# Nanobody mutations against yeast YDL144C

The target was the uncharacterized protein YDL144C from Saccharomyces cerevisiae.

Target sequence: MSRILVIGAGGVGVITALSLWLKKESDVSLVVRSDYDRVLKHGYTIESCDYGRLEGWRPHHIYSSVEDAASAADNQGYNYIVVTTKNIIDGPVNSRVSNIIRPVLEKNKELHGPQLTTHILLVQNGIDIEKEIWAEFPREQYRYTVLSGIQLIGSTKIGSGHISQVGQDHLSCGAFDPQDAAAIQAANDFVRMYSNEGQNFVEFDPRVRYSRWKKLLYNAAINTSTALVGLDVPRCLEFGVNKKSTEIEVFHPAMREIIAIAASEGIIIEEEFITMFTEITRKKVFKPSMCVDCEKGQLMELEVILGNPIRIAKRNGVATPTLSILYNLLVLVQAKLKERKGLLKFDEKTATLVDE

Starting nanobody, numbered sequentially along the chain: QLQLVESGGGLVQAGGSLRLSCTASGSTEAMGWFRQGPGKEREFVAVISGSGGKTYYVDSVKGRFTISRDNAKNTLYLQMNSLKSEDTAVYYCAARGYGDWSFDYWGKGTRVTVSS

Folding the sequences together gives this model.
């Protein structure tokens, strides 16, 4: 019954589409950009700890762009838009979530007017990620809800059309507006459509804001630090002065600042989570996602992970000395990445940025 | 429209104590205290959960200030002990309504002056 468009065909997006497809309760479409021709011809090869090995797999529909998905002749309107892309709000304008989903929202409105409510599920890191949607799509012109997906999964695209999932899928899904009955119902419906008889863990999240601020302890302290220095978590901890300075002087202070900012927004996060998040990956030799993105030359989710909390802190009079240093150094790393990608140009003769 | 009214401000000597109150016109989720010192920006001080079971304090007041609430009276309190001159400020009560995004409701403030 539900028509679902999954946007983003990385490890997360493909497994999301697969889980929905396996449940047999949804019509599943996937936007597959660079891999479109390969997947059209051969399908995906998927090696999943949850779902086993699949060969030649495709969801019900694949498209090379969101525009193509929206303009398809048999499109009857999408009930859900699931966004699994990285949220790079300081990146190219066409990578903004509002611009990515606009063709679908416009087509849904054209097809159904006010009769179809579009459920926009953001499976992305950070806080205040829903605010762009509210700002860009006035409620008098569009019928939608905004849902939060916090996904913990070890899934990676390891080649064109080839997905490896080594970590069990855990999805927490809830409404950004806890007073929006339609959003709450849509989140519960998605949990049901995503659940595969204990092969994955999916749950309704009644406290989306709390969950996102809590996860931010790890993202804002550890993802950022590892990305800055290019080290996995165990190396960051072992290489510190007396094997202690990284956690005592960097991770813990950054996490305490996040707790203070969340508190200034009325969200109280228990200090015991500082220890929990410091220890959860101490013995796991891997690099968090921001570090991996940086090493691949990809732009980081810097603003939704650090920029947004710092702006809230300034508004609420909360000191952020540790986060501000991390942020300002990572702004330079992000500029370096942008320069390498041709998104920023420095004139070495004048020692200034090129304005255009 | 939720209304918040602070009271209990005044002049007190350093080392002294003062208790602030804030009465809300209806039920609230989290409530908190902010303050604005002379020539300074408003800053966060403390917050208490809707149930009253959880609290958070900024380091500068931890151990000296106690936030509490009486939900039967829709009233928030701030007990301020061992007051210092840097605690001189206008203290604002703030509340988050049920389902609100952030602190959307604010009182007009009550002045606390700590003399040395």
């Amino acid at each position: 019954m539900s028509r679902i468009l999954v946007i983003g065909a990385g490890g997360v997006g493909v497994i999301t589409a697969l889980s929905l497809w396996l449940k047999k309760e949804s019509d599943v479409s996937l936007v597959v950009r660079s891999d479109y021709d390969r997947v059209l011809k051969h399908g995906y090869t998927i090696e999943s700890c949850d779902y086993g090995r699949l060969e030649g797999w495709r969801p019900h529909h694949i498209y090379s762009s969101v525009e193509d998905a929206a303009s398809a002749a048999d499109n009857q309107g999408y009930n859900y838009i699931v966004v699994t892309t990285k949220n790079i709000i300081d990146g190219p304008v066409n990578s903004r979530v509002s611009n990515i989903i606009r063709p679908v929202l416009e087509k849904n409105k054209e097809l159904h007017g006010p009769q179809l409510t579009t459920h926009i599920l953001l499976v992305q890191n950070g806080i205040d990620i829903e605010k762009e949607i509210w700002a860009e799509f006035p409620r008098e012109q569009y019928r939608y809800t905004v849902l939060s997906g916090i996904q913990l999964i070890g899934s990676t695209k390891i080649g064109s059309g080839h997905i490896s999932q080594v970590g069990q899928d855990h999805l927490s899904c809830g409404a950004f507006d806890p007073q929006d009955a339609a959003a709450i119902q849509a989140a519960n419906d998605f949990v049901r459509m995503y659940s595969n008889e204990g092969q994955n863990f999916v749950e309704f999240d009644p406290r989306v804001r709390y969950s996102r601020w809590k996860k931010l302890l790890y993202n804002a302290a550890i993802n950022t630090s590892t990305a800055l220095v290019g080290l996995d978590v165990p190396r960051c901890l072992e290489f510190g002065v007396n094997k202690k300075s990284t956690e005592i002087e960097v991770f813990h202070p950054a996490m305490r600042e996040i707790i203070a900012i969340a508190a200034s927004e009325g969200i109280i996060i228990e200090e015991e989570f500082i220890t929990m998040f410091t220890e959860i990956t101490r013995k796991k030799v891997f690099k968090p996602s921001m570090c991996v993105d940086c090493e691949k030359g990809q732009l980081m989710e810097l603003e939704v992970i650090l920029g947004n909390p710092i702006r809230i802190a300034k508004r609420n009079g909360v000191a952020t000395p540790t986060l501000s240093i991390l942020y300002n150094l990572l702004v330079l790393v992000q500029a370096k990445l942008k320069e390498r990608k041709g998104l920023l140009k420095f004139d070495e003769k004048t020692a200034t940025l090129v304005d255009e | 429209q939720l209304q918040l009214v602070e009271s209990g401000g005044g002049l007190v000597q350093a080392g002294g104590s003062l208790r602030l109150s804030c009465t809300a016109s209806g039920s609230t989720e989290a409530m908190g205290w902010f303050r604005q010192g002379p020539g300074k920006e408003r800053e966060f001080v403390a917050v208490i959960s809707g149930s009253g079971g959880k609290t958070y304090y900024v380091d500068s007041v931890k151990g000296r200030f106690t936030i509490s609430r009486d939900n039967a009276k829709n009233t928030l309190y701030l007990q301020m002990n061992s007051l210092k001159s840097e605690d001189t400020a206008v203290y604002y009560c703030a509340a988050r309504g049920y389902g609100d995004w952030s602190f959307d409701y604010w009182g007009k403030g009550t002045r606390v002056t700590v003399s040395s």

Binding was never measured, and all structures and outcomes described here are computed predictions.

1. K54R+G99E+D100G came out slightly behind the starting nanobody in the prediction. In the binder's CDR2 loop, Lys54 had rested on target Ile268 and formed a salt bridge with Glu270. Arg54 kept both contacts and added a hydrogen bond to the Ile268 backbone, but its positive charge still lay near target Arg207. In CDR3, Gly99 had grazed the target loop of Asp177, Pro178 and Gln179, whereas Glu99 grazed only Gln179. Position 100 had no stable contact before or after. The extra bond did not yield a net gain, and the start remained the working design.

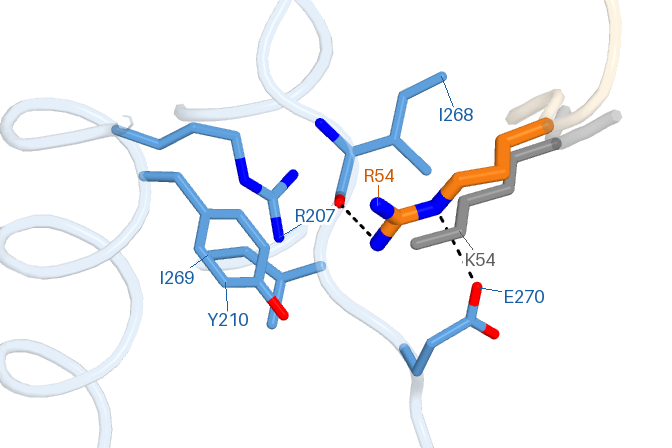
K54R near target Arg207, Ile268 and Glu270, with the old side chain in gray, the new one in orange and target residues in blue. Throughout, dashed lines are the polar contacts of just the one model drawn; the description keeps to bonds found in a majority of the models.

2. Y98W+G99E+D100G was slightly inferior by the score and was set aside. Binder Tyr98 had leaned on target Gln179 and bonded to it through its own backbone. Trp98 stayed against Gln179 without that hydrogen bond, Glu99 only brushed target Pro178, and Gly100 gained a backbone bond to target Arg209. CDR3 thus traded one bond for another, and the small loss could not be assigned to a single mutation.

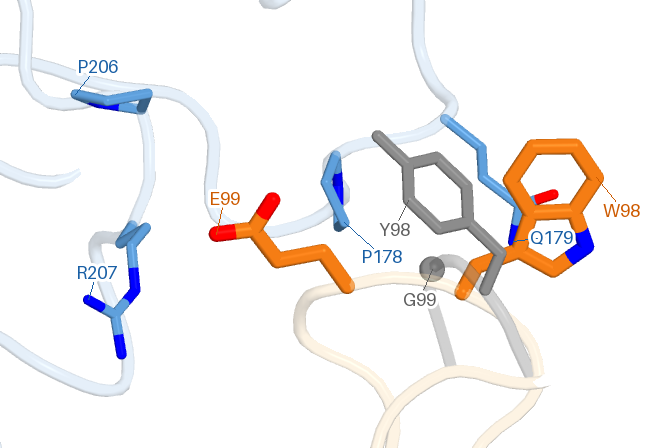
Y98W+G99E beside target Pro178, Gln179, Pro206 and Arg207.

3. With G99E+D100A, the candidate fell slightly behind the working design. Binder Glu99 now lay against target Gln179, but neighbouring Tyr98 lost its packing there, and Ala100 was as detached as the aspartate had been. The glutamate may simply have displaced an existing contact. Neither mutation was kept.

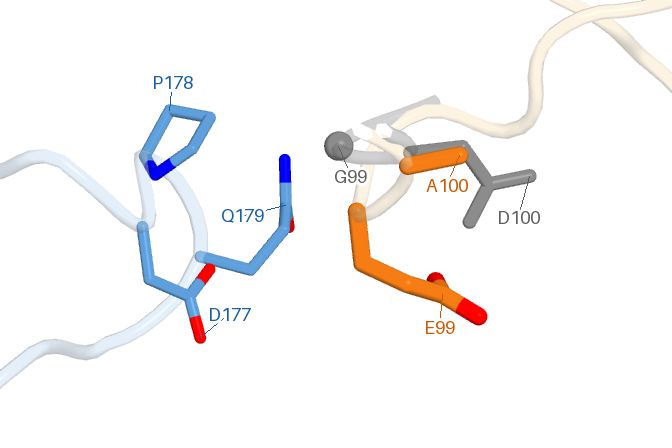
G99E+D100A with target Asp177, Pro178 and Gln179.

4. G99P+D100G came out slightly ahead and became the working design. Binder Pro99 settled against target Gln179, which glycine had only skimmed, and Gly100 came lightly into contact with target Arg209. Proline restricts a backbone while glycine frees it, so the pair may have helped CDR3 fit the target loop.

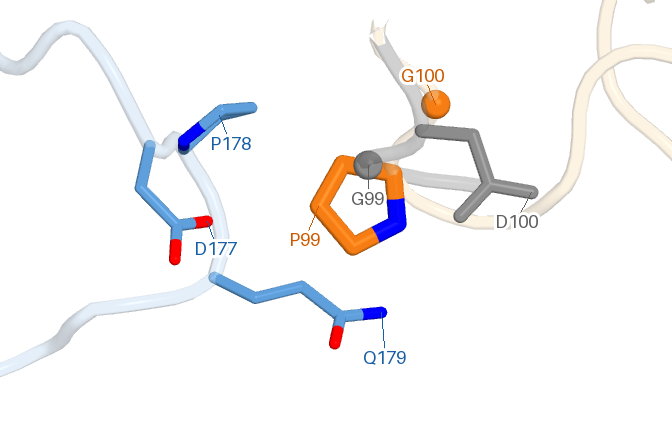
G99P+D100G facing the target loop from Asp177 to Gln179.

5. A30S+P99E+W101R was plainly superior by the score, and all three mutations were carried forward. In CDR1, Ser30 retained alanine's contact with target Gly266 and added a hydrogen bond to its backbone, a natural role for a small hydroxyl side chain. Binder Glu99 touched the Asp177 to Gln179 loop only lightly. Trp101 had nestled among target Trp134, Phe176, Asp177 and Arg209; Arg101 gave up that packing but kept the backbone bond to Arg209, and Gly100 formed one too. The new hydrogen bonds may have outweighed the lost aromatic contacts, although no mutation was tested alone.

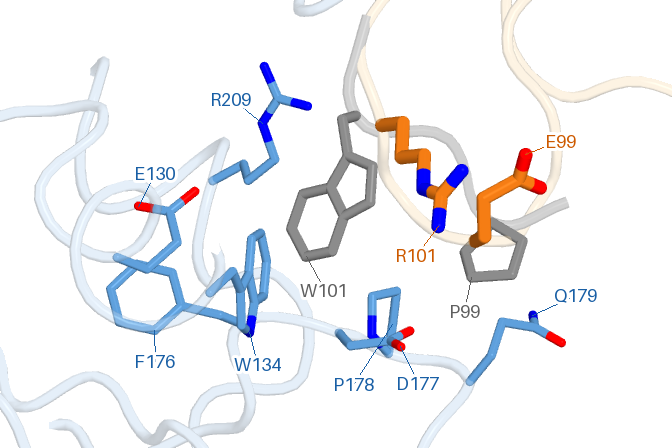
P99E+W101R among target Glu130, Trp134, Phe176, Asp177, Gln179 and Arg209.

6. G50D+E99S+S102A finished about level with the working design and was not adopted. Binder Ser99 hydrogen-bonded to target Asp177 and pressed against Gln179. Position 50 stayed clear of the target, while Ala102 kept serine's faint contact with target Glu265 but not with Arg209. Binder Arg101 gained a salt bridge to target Asp128, yet also came against the like-charged Lys131. Since binder Tyr98 and Gly100 lost their backbone bonds as well, gains and losses probably cancelled.

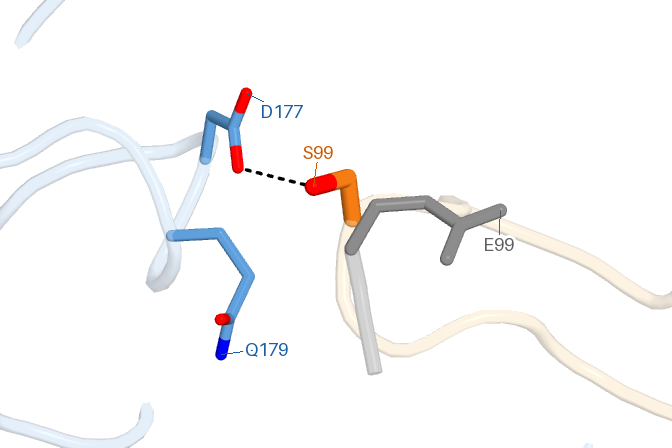
E99S next to target Asp177 and Gln179.

7. G50D+E99T left the prediction essentially unchanged, so the working design stood. Binder Thr99 sat against target Gln179 without the Asp177 bond that serine had made, and Asp50 again found no partner. Binder Arg101 gained packing against target Arg209, while the backbone bonds from Tyr98 and Gly100 disappeared. Closer packing seemed only to compensate for those losses.

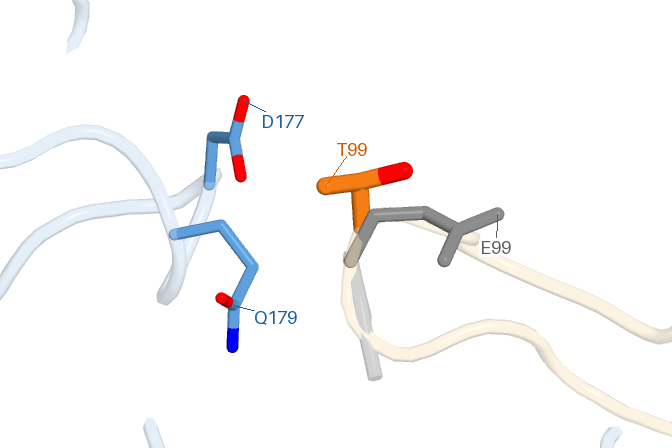
E99T alongside target Asp177 and Gln179.

8. S27F+R101W came out far behind and was discarded. Neither serine nor phenylalanine at binder position 27 had a lasting contact with the target. The restored Trp101 reached target Trp134, but lacked arginine's backbone bond to Arg209 and the wider packing it had shown in the starting nanobody. Tryptophan may have fitted the altered CDR3 poorly, or Phe27 may have disturbed CDR1. The contacts did not settle why the loss was so large.

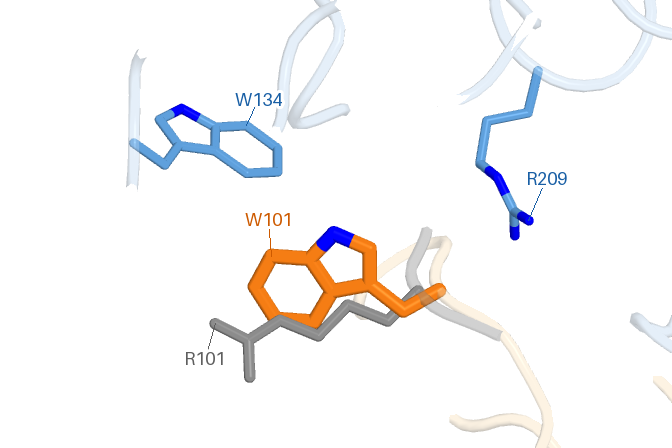
R101W with target Trp134 and Arg209.

9. The score for S30T+G50D+E99S was about the same as for the working design, which was retained. Binder Thr30 reproduced serine's packing and hydrogen bond at target Gly266, suggesting room for an extra methyl group. Ser99 rested on target Gln179 more fully than glutamate had, this time without bonding to Asp177, and Asp50 remained away from the interface.

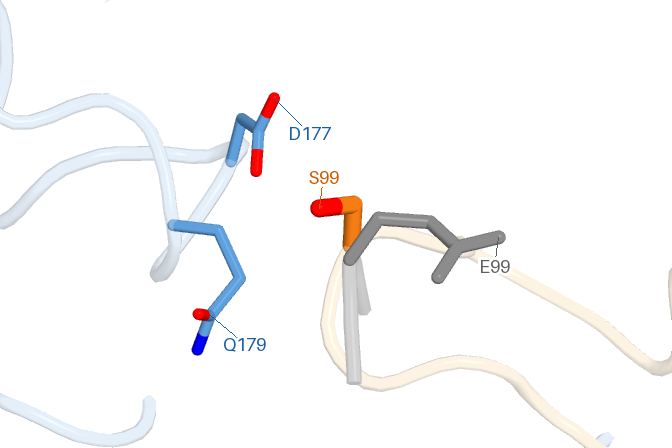
E99S near target Asp177 and Gln179.

10. G50D+K54R+Y98W+E99S edged slightly ahead in the prediction and became the working design. Binder Arg54 preserved lysine's contact with target Ile268 and salt bridge to Glu270, adding a bond to the Ile268 backbone and packing against Glu270. Arginine's broad guanidinium group can serve several acceptors at once. Binder Trp98 exchanged tyrosine's backbone bond to target Gln179 for packing, while Ser99 bonded to Asp177 and lay against Gln179. Asp50 made no stable contact. Each mutation had already appeared in a level or slightly inferior candidate, so the gain may have depended on the combination.

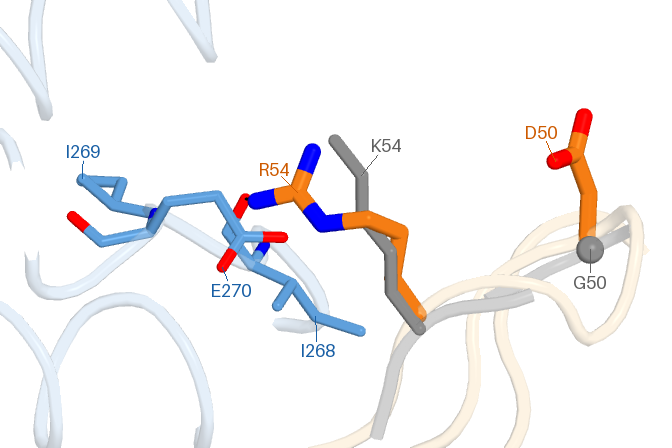
G50D+K54R with target Ile268, Ile269 and Glu270.

11. S49D+D50S came out neither ahead nor behind and was not kept. In CDR2, Asp49 skimmed target Ile268 just as serine had, and position 50 remained unengaged. Binder Arg54 lost its bond to the Ile268 backbone, while Arg101 gained packing against target Glu130. Moving the negative charge along the loop gave it no partner, which may explain the tie.

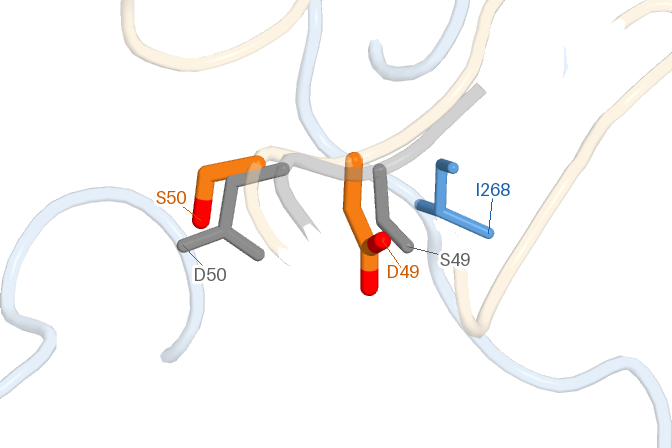
S49D+D50S shown with target Ile268.

12. R54K+S99H roughly matched the working design by the score and did not replace it. Binder Lys54 kept the Ile268 packing and Glu270 salt bridge, lost arginine's additional contacts, and lay near target Arg207. His99 preserved serine's bond to target Asp177 and contact with Gln179, and also packed against Asp177. Either the histidine offset a small cost of lysine, or both exchanges mattered little.

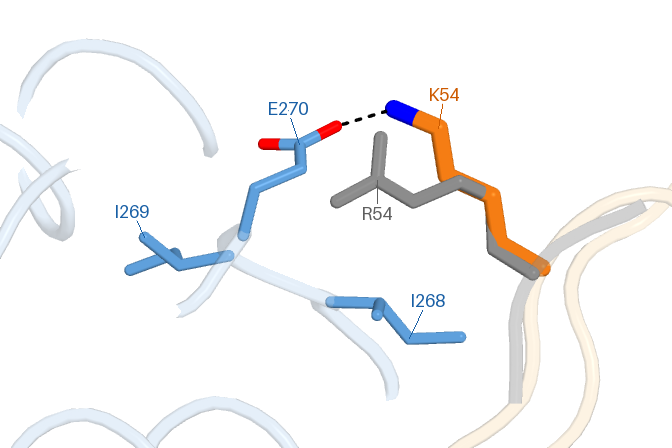
R54K beside target Ile268, Ile269 and Glu270.

13. T28L+S49D+D50S made no appreciable difference to the prediction and was dropped. Leu28 in CDR1 had no settled contact, like the threonine before it. Binder Asp49 again brushed target Ile268, and Ser50 stayed clear. Binder Arg96 lost its contact with target Gly266 without an evident net penalty.

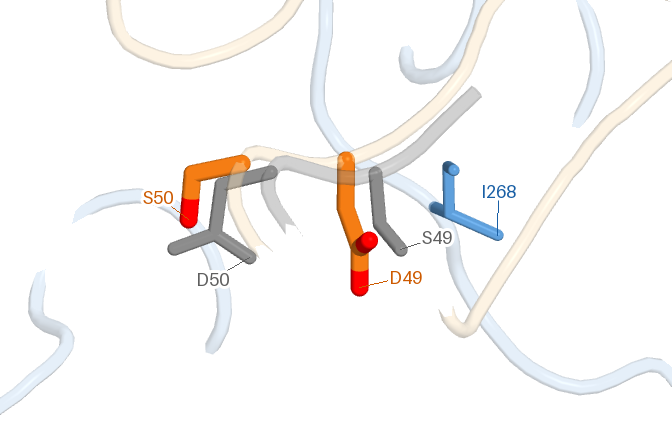
S49D+D50S in the vicinity of target Ile268.

14. T55I alone scored about even, leaving the working design in place. Both threonine and isoleucine made only glancing contact with target Ile268, so the more hydrophobic side chain apparently found little to bury. Elsewhere, binder Arg101 gained packing against target Glu130, and Arg54 lost its bond to the Ile268 backbone.

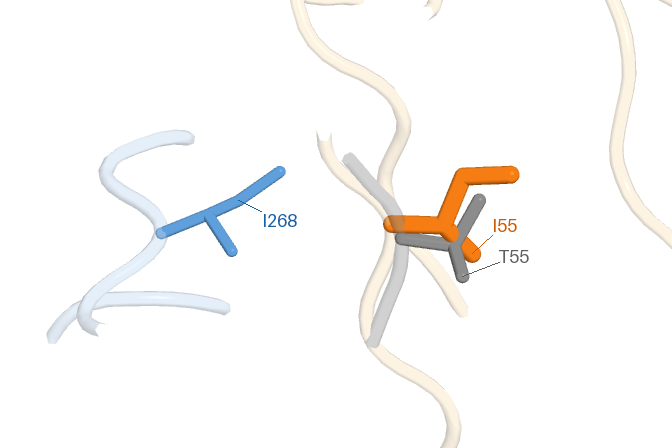
T55I next to target Ile268.

The best design overall was candidate 10, which differed from the start by A30S+G50D+K54R+Y98W+G99S+D100G+W101R. It came out far ahead of the starting nanobody, and its interface was predicted with confidence.

Final sequence: QLQLVESGGGLVQAGGSLRLSCTASGSTESMGWFRQGPGKEREFVAVISDSGGRTYYVDSVKGRFTISRDNAKNTLYLQMNSLKSEDTAVYYCAARGWSGRSFDYWGKGTRVTVSS

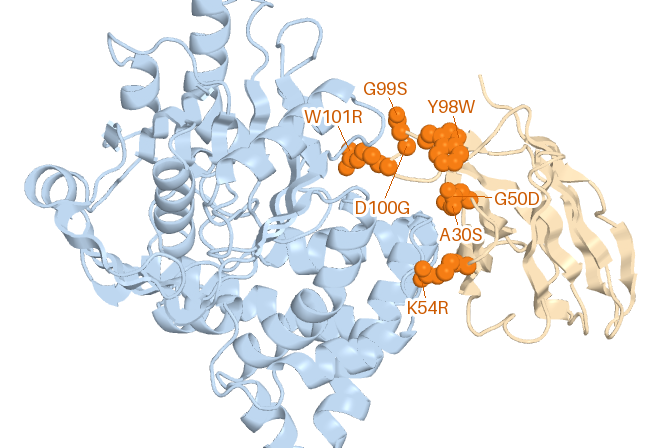
The whole final complex, with the target in pale blue, the binder in pale orange and side chains that differ from the start as orange spheres.

The predictions favored a binder that covered the target's helix and loop from Ile259 to Ile268 with aromatic and hydrophobic side chains. Binder Phe44, Val47, Tyr56 and Phe103 supplied that surface, while Phe34, Glu43 and Phe44 met target Asn316 to Val318, with a backbone hydrogen bond from Phe44 to Asn316. These contacts were present at both start and finish, but the positions were never mutated, so their importance was inferred.

Around this patch, the favored designs had a small hydroxyl residue at binder position 30 for the backbone of target Gly266, and arginine or lysine at 54 for Glu270. In CDR3, the best arrangement placed an aromatic residue at 98 against target Gln179, serine or histidine at 99 bonded to Asp177, and glycine at 100. Binder Arg101 finished against target Trp134 with a salt bridge to Glu130, despite the nearby positive charges of Lys131 and Arg209. Most of these preferences emerged from combined mutations and are best transferred together.

The predictions argued most strongly against S27F+R101W. Glu99 appeared in both inferior and superior candidates, so its value seemed to depend on its neighbours. Changes at the peripheral binder positions 28, 49, 50 and 55 showed no clear benefit of their own, and offered little reason to add charge or hydrophobic bulk where the target presented no partner.